The target is glycine cleavage system protein H from Heimdallarchaeum.

Target sequence: MKRQFKFPEVLLYQSTYVWIKDIGRGVYAIGITDYAQYLLDDIVTISLPVDDYVEQGDELISIESIYETIEIESPFTGKIIEINDDVKDNPELLNEDAFSSWILKIEITDDEELDDLYTADEVFDLFQEELEEQGDEELTKEFGAFVQFNDDNEDGWV

Starting binder: SEEVYEELYRLADLLRRAYERMRDGGNFEQYAFLIRLALNLMRHEARDNGVELPEDIREMMDAIQAYVDERARQ

Structure prediction before any mutation:
Amino acid sequence: MKRQFKFPEVLLYQSTYVWIKDIGRGVYAIGITDYAQYLLDDIVTISLPVDDYVEQGDELISIESIYETIEIESPFTGKIIEINDDVKDNPELLNEDAFSSWILKIEITDDEELDDLYTADEVFDLFQEELEEQGDEELTKEFGAFVQFNDDNEDGWV
Amino acid sequence: SEEVYEELYRLADLLRRAYERMRDGGNFEQYAFLIRLALNLMRHEARDNGVELPEDIREMMDAIQAYVDERARQ
């Protein structure tokens, strides 16, 4: 059975693992994609910073499963203004609906840092280009029998 | 159930080939990605169909996971 992952176009991305949502007034919510959730499988622990001030590139979120750990660096310089206590206390919510389970919100101080993020199309293309440039199209094609990455433009009402 | 094992062995072949290319000088980030994907596909396939991973497959998966984890710390 073919597994499908998506990158909703309404979101921005730090990587194929991390989505970012503009919620207004310079505040951004951060979470993980369904692809990251799939690679982690059963999530056990989320580690968050004790200080509310972060700089771009600081360690921000560590998510540990029984198989893997994902380390997320802060995409922004700013202040953590809210932590999702439901997700912090019940990390399995990320397994249930990753795109609905924001982890924390940051009020940013440097708008230029937004230029470092990817759109849905860009993050998808970047992944594909890396695989193709390594010249391993045969192996990648064989994985295509098991996995599909979809963008948000599959709204069927058009 | 025979079809599930055939699929697991197909995925195991992909896992092995990705590992060998990484081991033999391929780009670590690229092949680590494919390896992690293969490992997760195999775990989900076995779980979703209520079968245990064959011993030879499980041993290979464990060894490759350990190798990738060690390389990632460097």
């Amino acid at each position: 059975m073919k597994r499908q992952f998506k990158f909703p176009e309404v979101l921005l991305y730090q990587s194929t693992y991390v989505w970012i949502k503009d919620i207004g007034r310079g505040v951004y919510a951060i979470g993980i994609t369904d692809y990251a959730q799939y690679l982690l499988d059963d999530i056990v622990t989320i580690s968050l910073p004790v200080d509310d001030y972060v700089e771009q590139g600081d360690e921000l979120i560590s998510i540990e499963s029984i198989y893997e750990t994902i380390e997320i660096e802060s995409p922004f310089t700013g202040k953590i203004i809210e932590i999702n206590d439901d997700v912090k206390d019940n990390p399995e919510l990320l397994n249930e609906d990753a795109f609905s389970s924001w982890i924390l919100k940051i009020e940013i101080t440097d708008d230029e840092e937004l230029d470092d993020l990817y759109t849905a199309d860009e993050v998808f293309d970047l992944f594909q280009e890396e695989l193709e440039e390594q010249g391993d199209e045969e192996l990648t094609k064989e994985f295509g029998a098991f996995v599909q990455f979809n963008d948000d433009n599959e709204d069927g009402w058009v | 159930s025979e079809e599930v094992y055939e699929e697991l062995y197909r995925l195991a072949d992909l896992l092995r080939r990705a590992y060998e290319r990484m081991r033999d000088g391929g780009n670590f980030e690229q092949y680590a990605f494919l390896i992690r994907l293969a490992l997760n596909l195999m775990r989900h396939e076995a779980r979703d169909n209520g079968v245990e991973l064959p011993e030879d497959i499980r041993e290979m998966m464990d060894a490759i996971q350990a190798y990738v984890d060690e390389r990632a710390r460097q």

Every structure here is a prediction, and every verdict on binding is computed from those structures rather than measured.

## Mutant 1

The binder's Phe33 rests against target Tyr35, Phe127 and Leu131, and its Arg47 forms a salt bridge with target Asp41. Does Phe33→Tyr/Arg47→Leu make binding tighter, looser or the same?

Much looser, by prediction, so the starting design remains the incumbent. No reliable complex emerges. Leucine cannot keep the salt bridge, and tyrosine brings a hydroxyl to an oily patch, so either could be responsible.

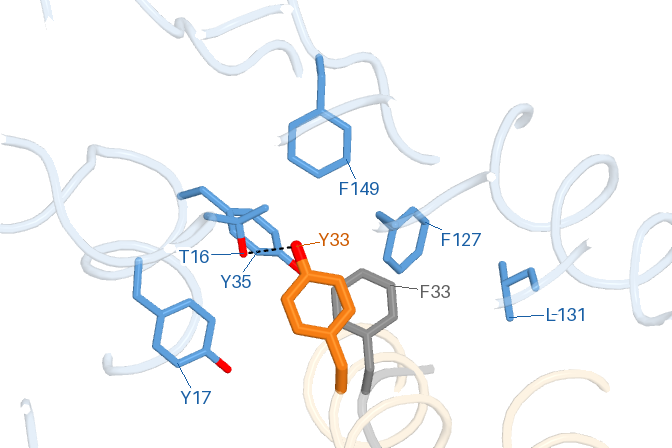
Phe33→Tyr, with the old side chain in gray, the new in orange, and target residues including Tyr35, Phe127 and Leu131 in blue. Dashes in these pictures mark polar contacts in a single prediction; the discussion ignores those that don't recur across predictions.

## Mutant 2

Binder Ala18 only grazes target Leu139. Is Ala18→Ile worth making?

Probably not, as binding is predicted to fall. The binder's placement becomes uncertain, perhaps because a branched side chain needs more room than this site offers.

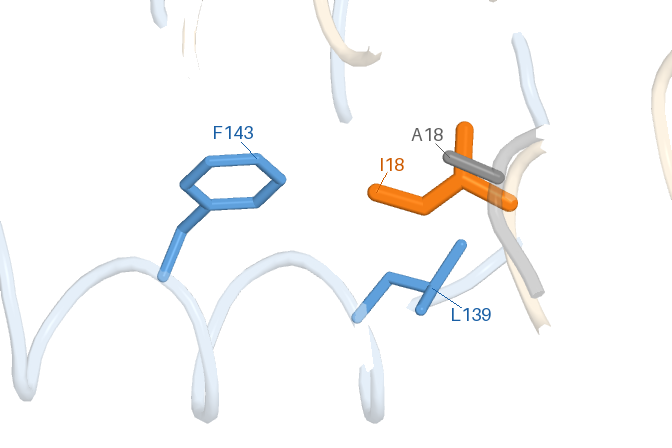
Ala18→Ile beside target Leu139 and Phe143.

## Mutant 3

Binder Arg17 pairs with target Glu142 and touches Leu139. Binder Leu34 covers target Leu139 and Phe143, while binder Leu37 meets target Phe143 and Val147. Would Arg17→His/Leu34→Tyr/Leu37→Tyr hurt the grip?

Yes, predicted binding weakens greatly, leaving no dependable structure. A lost charge pair or crowding by a new ring could explain it, but the three replacements cannot be judged separately.

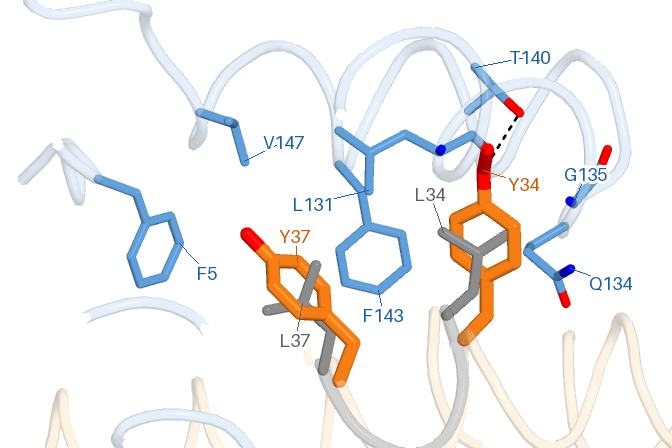
Leu34→Tyr/Leu37→Tyr among target Phe5, Leu131, Phe143 and Val147.

## Mutant 4

Binder Arg10 lies against target Phe146. Does binding survive Arg10→Glu intact?

Yes, it is predicted to stay about the same, and the incumbent stands. Glu10 still touches the target ring, suggesting that this contact depends little on charge. Elsewhere, binder Arg43 gains a salt bridge to target Glu68. Binder His44 reaches target Asp41 and hydrogen-bonds to the backbone of target Tyr38, while binder Asn40 loses its bond to the backbone of target Leu39.

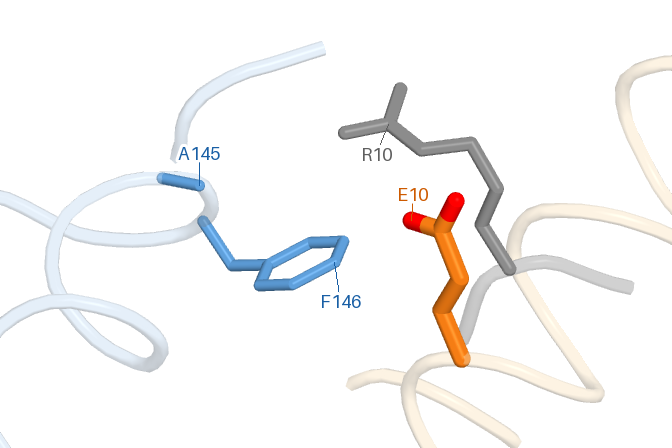
Arg10→Glu next to target Ala145 and Phe146.

## Mutant 5

Binder Tyr31 hydrogen-bonds to target Asp136, binder His44 leans on target Tyr38, and binder Asp69 sits near the target's like-charged Glu68. Should Tyr31→Lys/His44→Tyr/Asp69→Leu be a priority?

No, computed binding falls, and the complex is too uncertain to interpret. Any relief from removing the repulsion is presumably outweighed by other effects of these replacements.

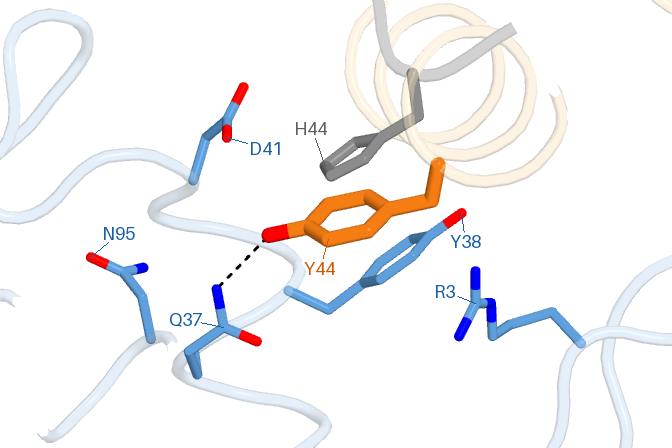
His44→Tyr near target Arg3, Tyr38 and Asp41.

## Mutant 6

Binder Glu7 touches target Phe146, binder Ala18 brushes target Leu139, and binder Leu37 contacts target Phe143 and Val147. Does Glu7→Lys/Ala18→Leu/Leu37→Pro enhance binding?

No, it reduces predicted binding and gives no trustworthy arrangement. Proline may disrupt the binder's second helix, and leucine may crowd position 18, though neither is tested alone here.

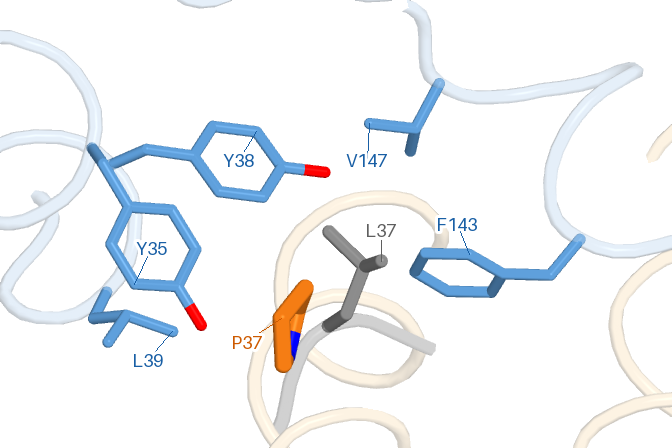
Leu37→Pro with target Tyr35, Tyr38, Leu39, Phe143 and Val147.

## Mutant 7

The incumbent still has Arg10 against target Phe146. What is the verdict on Arg10→Trp: tighter, looser or the same?

About the same in the prediction, so arginine stays. Trp10 contacts target Ala145 and Phe146 and hydrogen-bonds to target Glu142, without evident benefit. With three such different side chains faring alike, this position looks permissive.

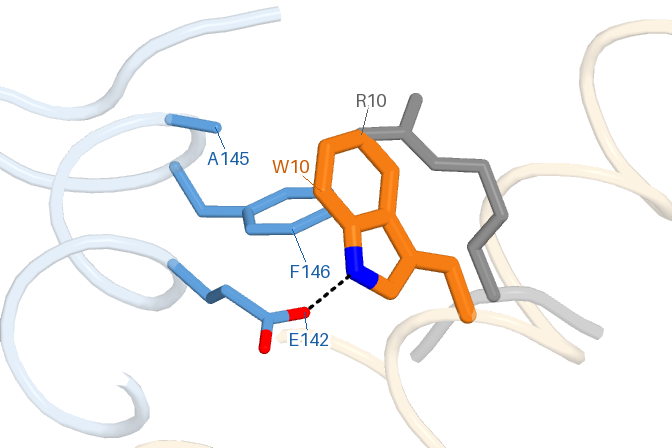
Arg10→Trp beside target Glu142, Ala145 and Phe146.

## Mutant 8

Binder Gln30 touches target Leu131 and Gln134, hydrogen-bonding to the former's backbone, and binder Leu41 rests on target Phe146. Is Gln30→His/Leu41→Trp worth a try?

Probably not, since a large drop in binding is predicted. The modelled docking is unreliable. One of the rigid rings may fit poorly, but there are no firm contacts to show which.

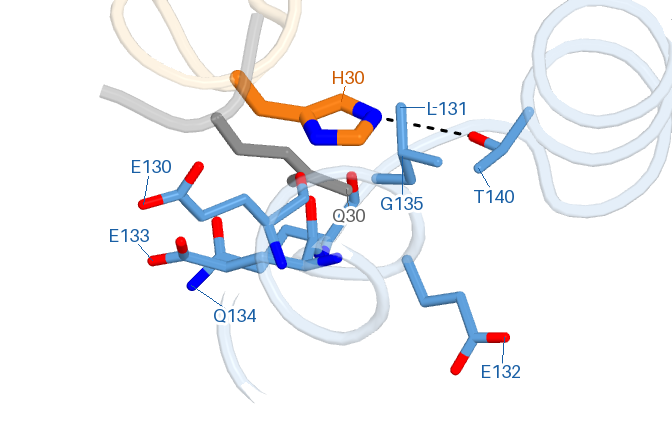
Gln30→His near target Glu130, Leu131 and Gln134.

## Mutant 9

Binder Leu14 nestles among target Glu142, Phe143 and Phe146. Binder Arg17 meets target Leu139 and Glu142, and binder Gln65 hydrogen-bonds to target Glu68. Would Leu14→Trp/Arg17→Tyr/Gln65→Lys loosen the binder's hold?

Yes, weaker binding is expected, with no clear bound position. Tryptophan may be too large for its site, and tyrosine cannot reproduce arginine's salt bridge.

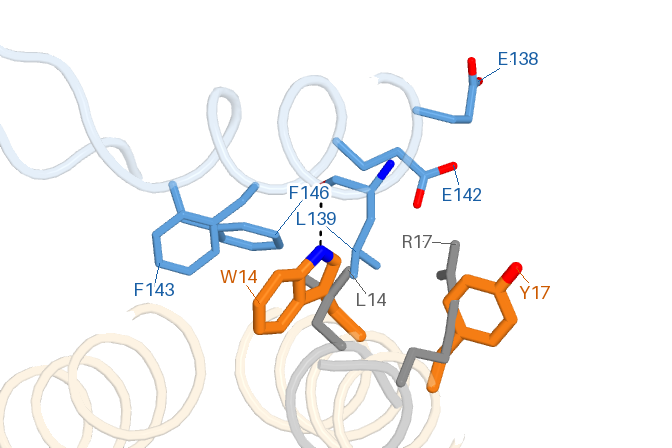
Leu14→Trp/Arg17→Tyr facing target Leu139, Glu142, Phe143 and Phe146.

## Mutant 10

Binder Arg47 pairs its charge with target Asp41. Does binding come through Arg47→His intact?

No, it is predicted to weaken, and the interface is left unresolved. Histidine is shorter and mostly neutral, so loss of the salt bridge is the likely cause. That also fits mutant 1, which has leucine here.

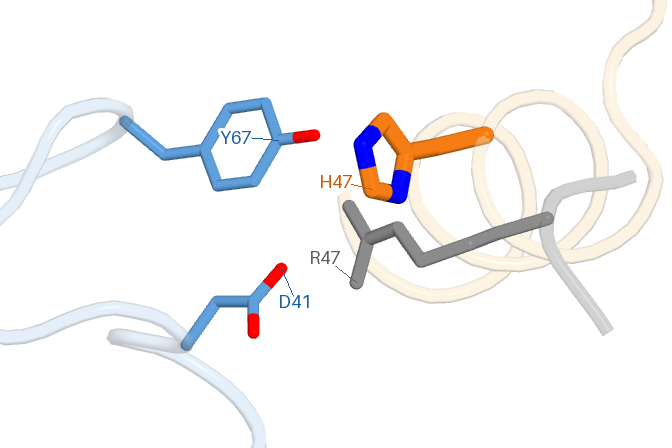
Arg47→His beside target Asp41 and Tyr67.

## Mutant 11

Binder Leu14 and Leu37 share target Phe143, the first also touching target Glu142 and Phe146, the second target Val147. Does Leu14→Trp/Leu37→Met deserve priority?

No, modelled binding declines, without a credible complex. Methionine is the milder change, so suspicion falls on tryptophan's bulk, although this pair cannot settle the matter.

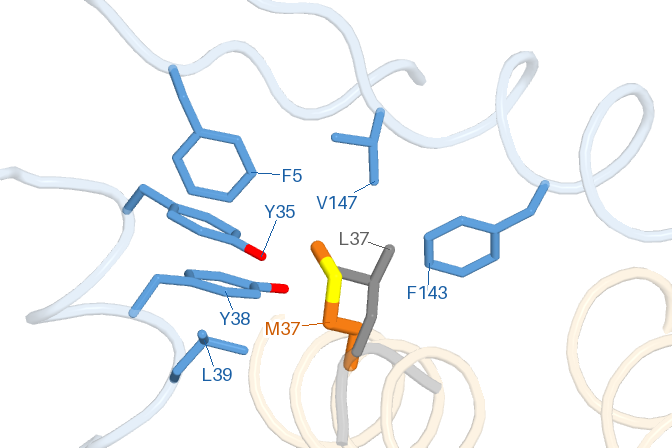
Leu37→Met among target Tyr35, Tyr38, Leu39, Phe143 and Val147.

## Mutant 12

Binder Leu14 sits against target Glu142 and the rings of target Phe143 and Phe146. Does Leu14→Phe alone enhance binding?

No, predicted binding is reduced, and the binder cannot be placed with confidence. Together with the two Trp14 mutants, this suggests a space that fits leucine better than an aromatic ring, despite its aromatic walls.

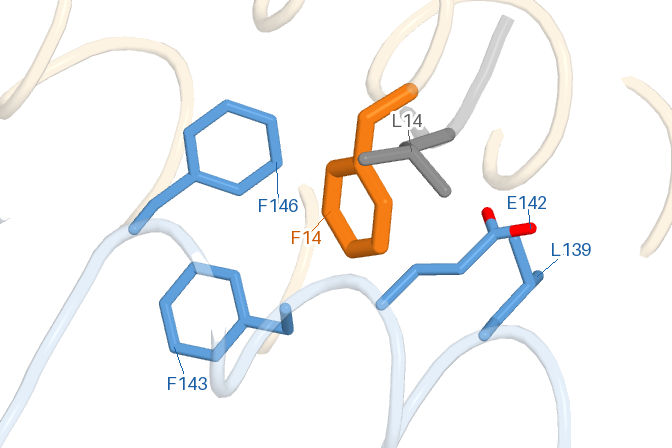
Leu14→Phe against target Leu139, Glu142, Phe143 and Phe146.

## Mutant 13

Binder Arg17 touches target Leu139 and bridges to target Glu142. Binder Gln30 contacts target Leu131 and Gln134, with a hydrogen bond to the former's backbone. Is binding tighter, looser or the same with Arg17→Lys/Gln30→Val?

Tighter, by prediction, and this mutant becomes the incumbent. Lys17 keeps both of arginine's partners, while Val30 gives up the hydrogen bond and settles against target Phe127, Glu130 and Leu131. A compact nonpolar group plausibly suits that partly oily patch, but neither replacement can claim the gain alone.

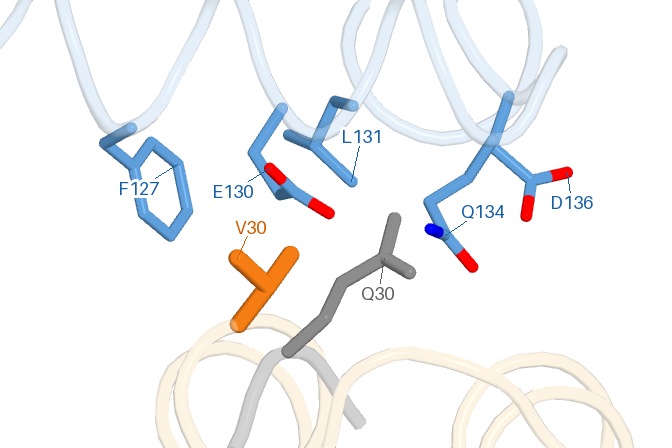
Gln30→Val with target Phe127, Glu130, Leu131 and Gln134.

## Mutant 14

In the new incumbent, Leu34 covers target Leu139 and Phe143, and Asn40 touches target Leu39 and bonds to its backbone. Binder Leu41 only skims target Arg3, Tyr38 and Phe146. Is Leu34→Tyr/Asn40→Ala/Leu41→Met worth making?

Probably, yes. A gain in binding is predicted, and all three replacements carry forward. Tyr34 contacts target Phe143, Ala40 fits against target Tyr38 and Leu39, and Met41 presses on target Tyr38 and Phe146. Better nonpolar packing may outweigh the lost hydrogen bond and the packing that binder Arg21 and Val30 give up. Binder Asp13 also no longer lies close to target Glu142. Tyr34 appears in mutant 3 too, a reminder that a losing combination does not condemn each member.

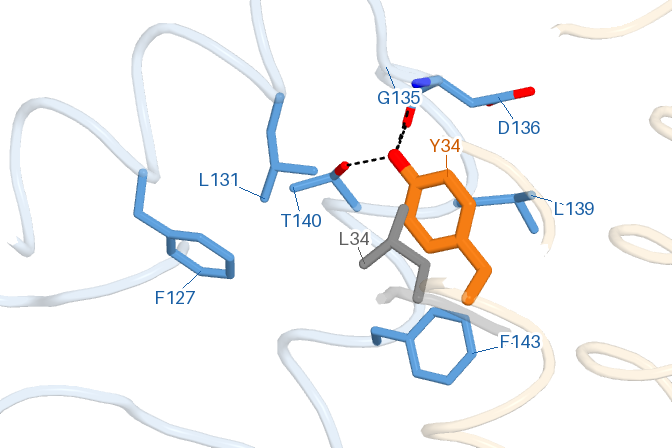
Leu34→Tyr among target Phe127, Leu131, Leu139 and Phe143.

## Mutant 15

Binder Phe33 now lies against target Tyr35 and Phe127. Would Phe33→Pro hurt the grip?

No, it is predicted to improve it, making this mutant the incumbent. Pro33 makes only glancing contact with target Tyr35. Binder Glu7 and Arg21 gain packing on target Phe146 and Asp136, respectively, but binder Lys17 leaves target Leu139, and binder Asp13 again approaches target Glu142. These contacts do not readily explain the gain. Proline often disrupts helices, yet here it may let the second helix sit differently.

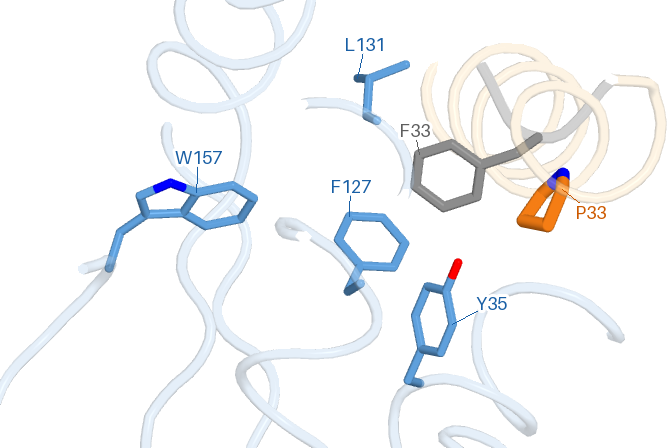
Phe33→Pro near target Tyr35, Phe127, Leu131 and Trp157.

## Mutant 16

Binder Leu37 is now surrounded by target Tyr35, Tyr38, Leu39 and Phe143. Binder His44 touches target Tyr38 and hydrogen-bonds to its backbone. Does binding survive Leu37→Ile/His44→Asn intact?

No, it weakens sharply in the prediction, and the incumbent stays. Ile37 keeps those neighbours and adds target Phe5, while Asn44 still touches target Tyr38 but lacks the hydrogen bond. Binder Met41 loses target Phe143, although binder Glu7 and Lys17 gain contacts. The missing bond or isoleucine's different shape may cost more than the additions repay.

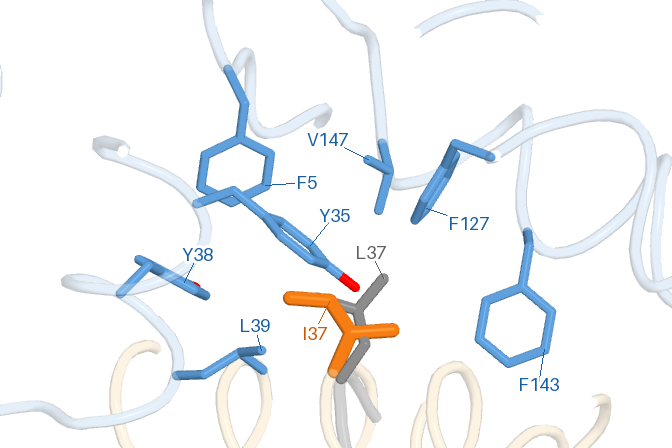
Leu37→Ile among target Phe5, Tyr35, Tyr38, Leu39 and Phe143.

## Mutant 17

Binder Arg36 and Glu45 form salt bridges with target Glu68 and Arg3, respectively. Should Arg36→Gln/Glu45→Gln be prioritized?

No, predicted binding falls steeply, so neither replacement is kept. Gln36 still reaches target Glu68 through a hydrogen bond, but Gln45 finds no lasting partner, and binder Glu7, Tyr31 and Leu37 each lose some packing. At least one of the charge pairs probably matters.

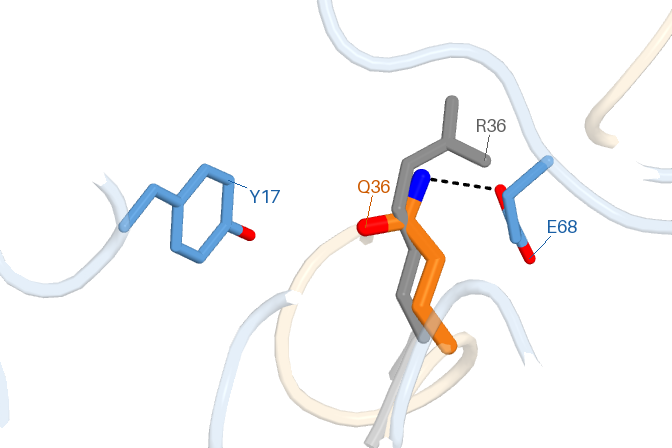
Arg36→Gln beside target Tyr17 and Glu68.

## What the predictions favor

The best design is mutant 15, predicted to bind far better than the start. It carries Arg17→Lys/Gln30→Val/Phe33→Pro/Leu34→Tyr/Asn40→Ala/Leu41→Met.

Final sequence: SEEVYEELYRLADLLRKAYERMRDGGNFEVYAPYIRLALAMMRHEARDNGVELPEDIREMMDAIQAYVDERARQ

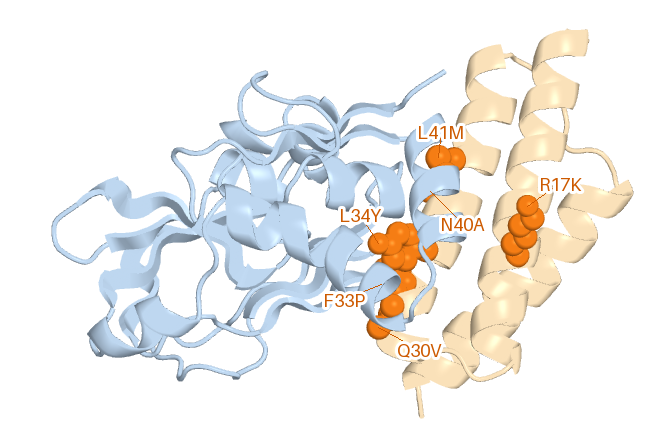
The whole final complex, with the target in pale blue, the binder in pale orange and the side chains that differ from the start as orange spheres.

The predictions favor a closely fitted nonpolar face across the binder's first two helices. Binder Leu11, Leu14, Leu37, Ala38 and Met41 cover target Phe143 and Phe146, and binder Leu37, Ala40 and Met41 meet the patch around target Tyr38 and Leu39. Binder Val30 and Tyr34 lie against target Leu131, with the tyrosine also hydrogen-bonding to the backbone of target Phe127. The replacements at binder positions 17, 30, 34, 40 and 41 are supported only in groups, whereas proline at 33 helps as a single change.

Around this core, the predictions favor complementary charges: binder Lys17, Arg21, Arg36 and Arg47 face target Glu142, Asp136, Glu68 and Asp41, respectively, and binder Glu45 faces target Arg3. The hydrogen bonds from binder Tyr31 and His44 also seem worth keeping, while position 10 tolerates varied chemistry.

The binder changes to avoid are added bulk at 14 or 18, loss of the positive charge at 47, and neutralizing 36 and 45 together. Leucine remains the safest choice at 37, since every mutant replacing it is predicted to bind worse, though each also carries other replacements.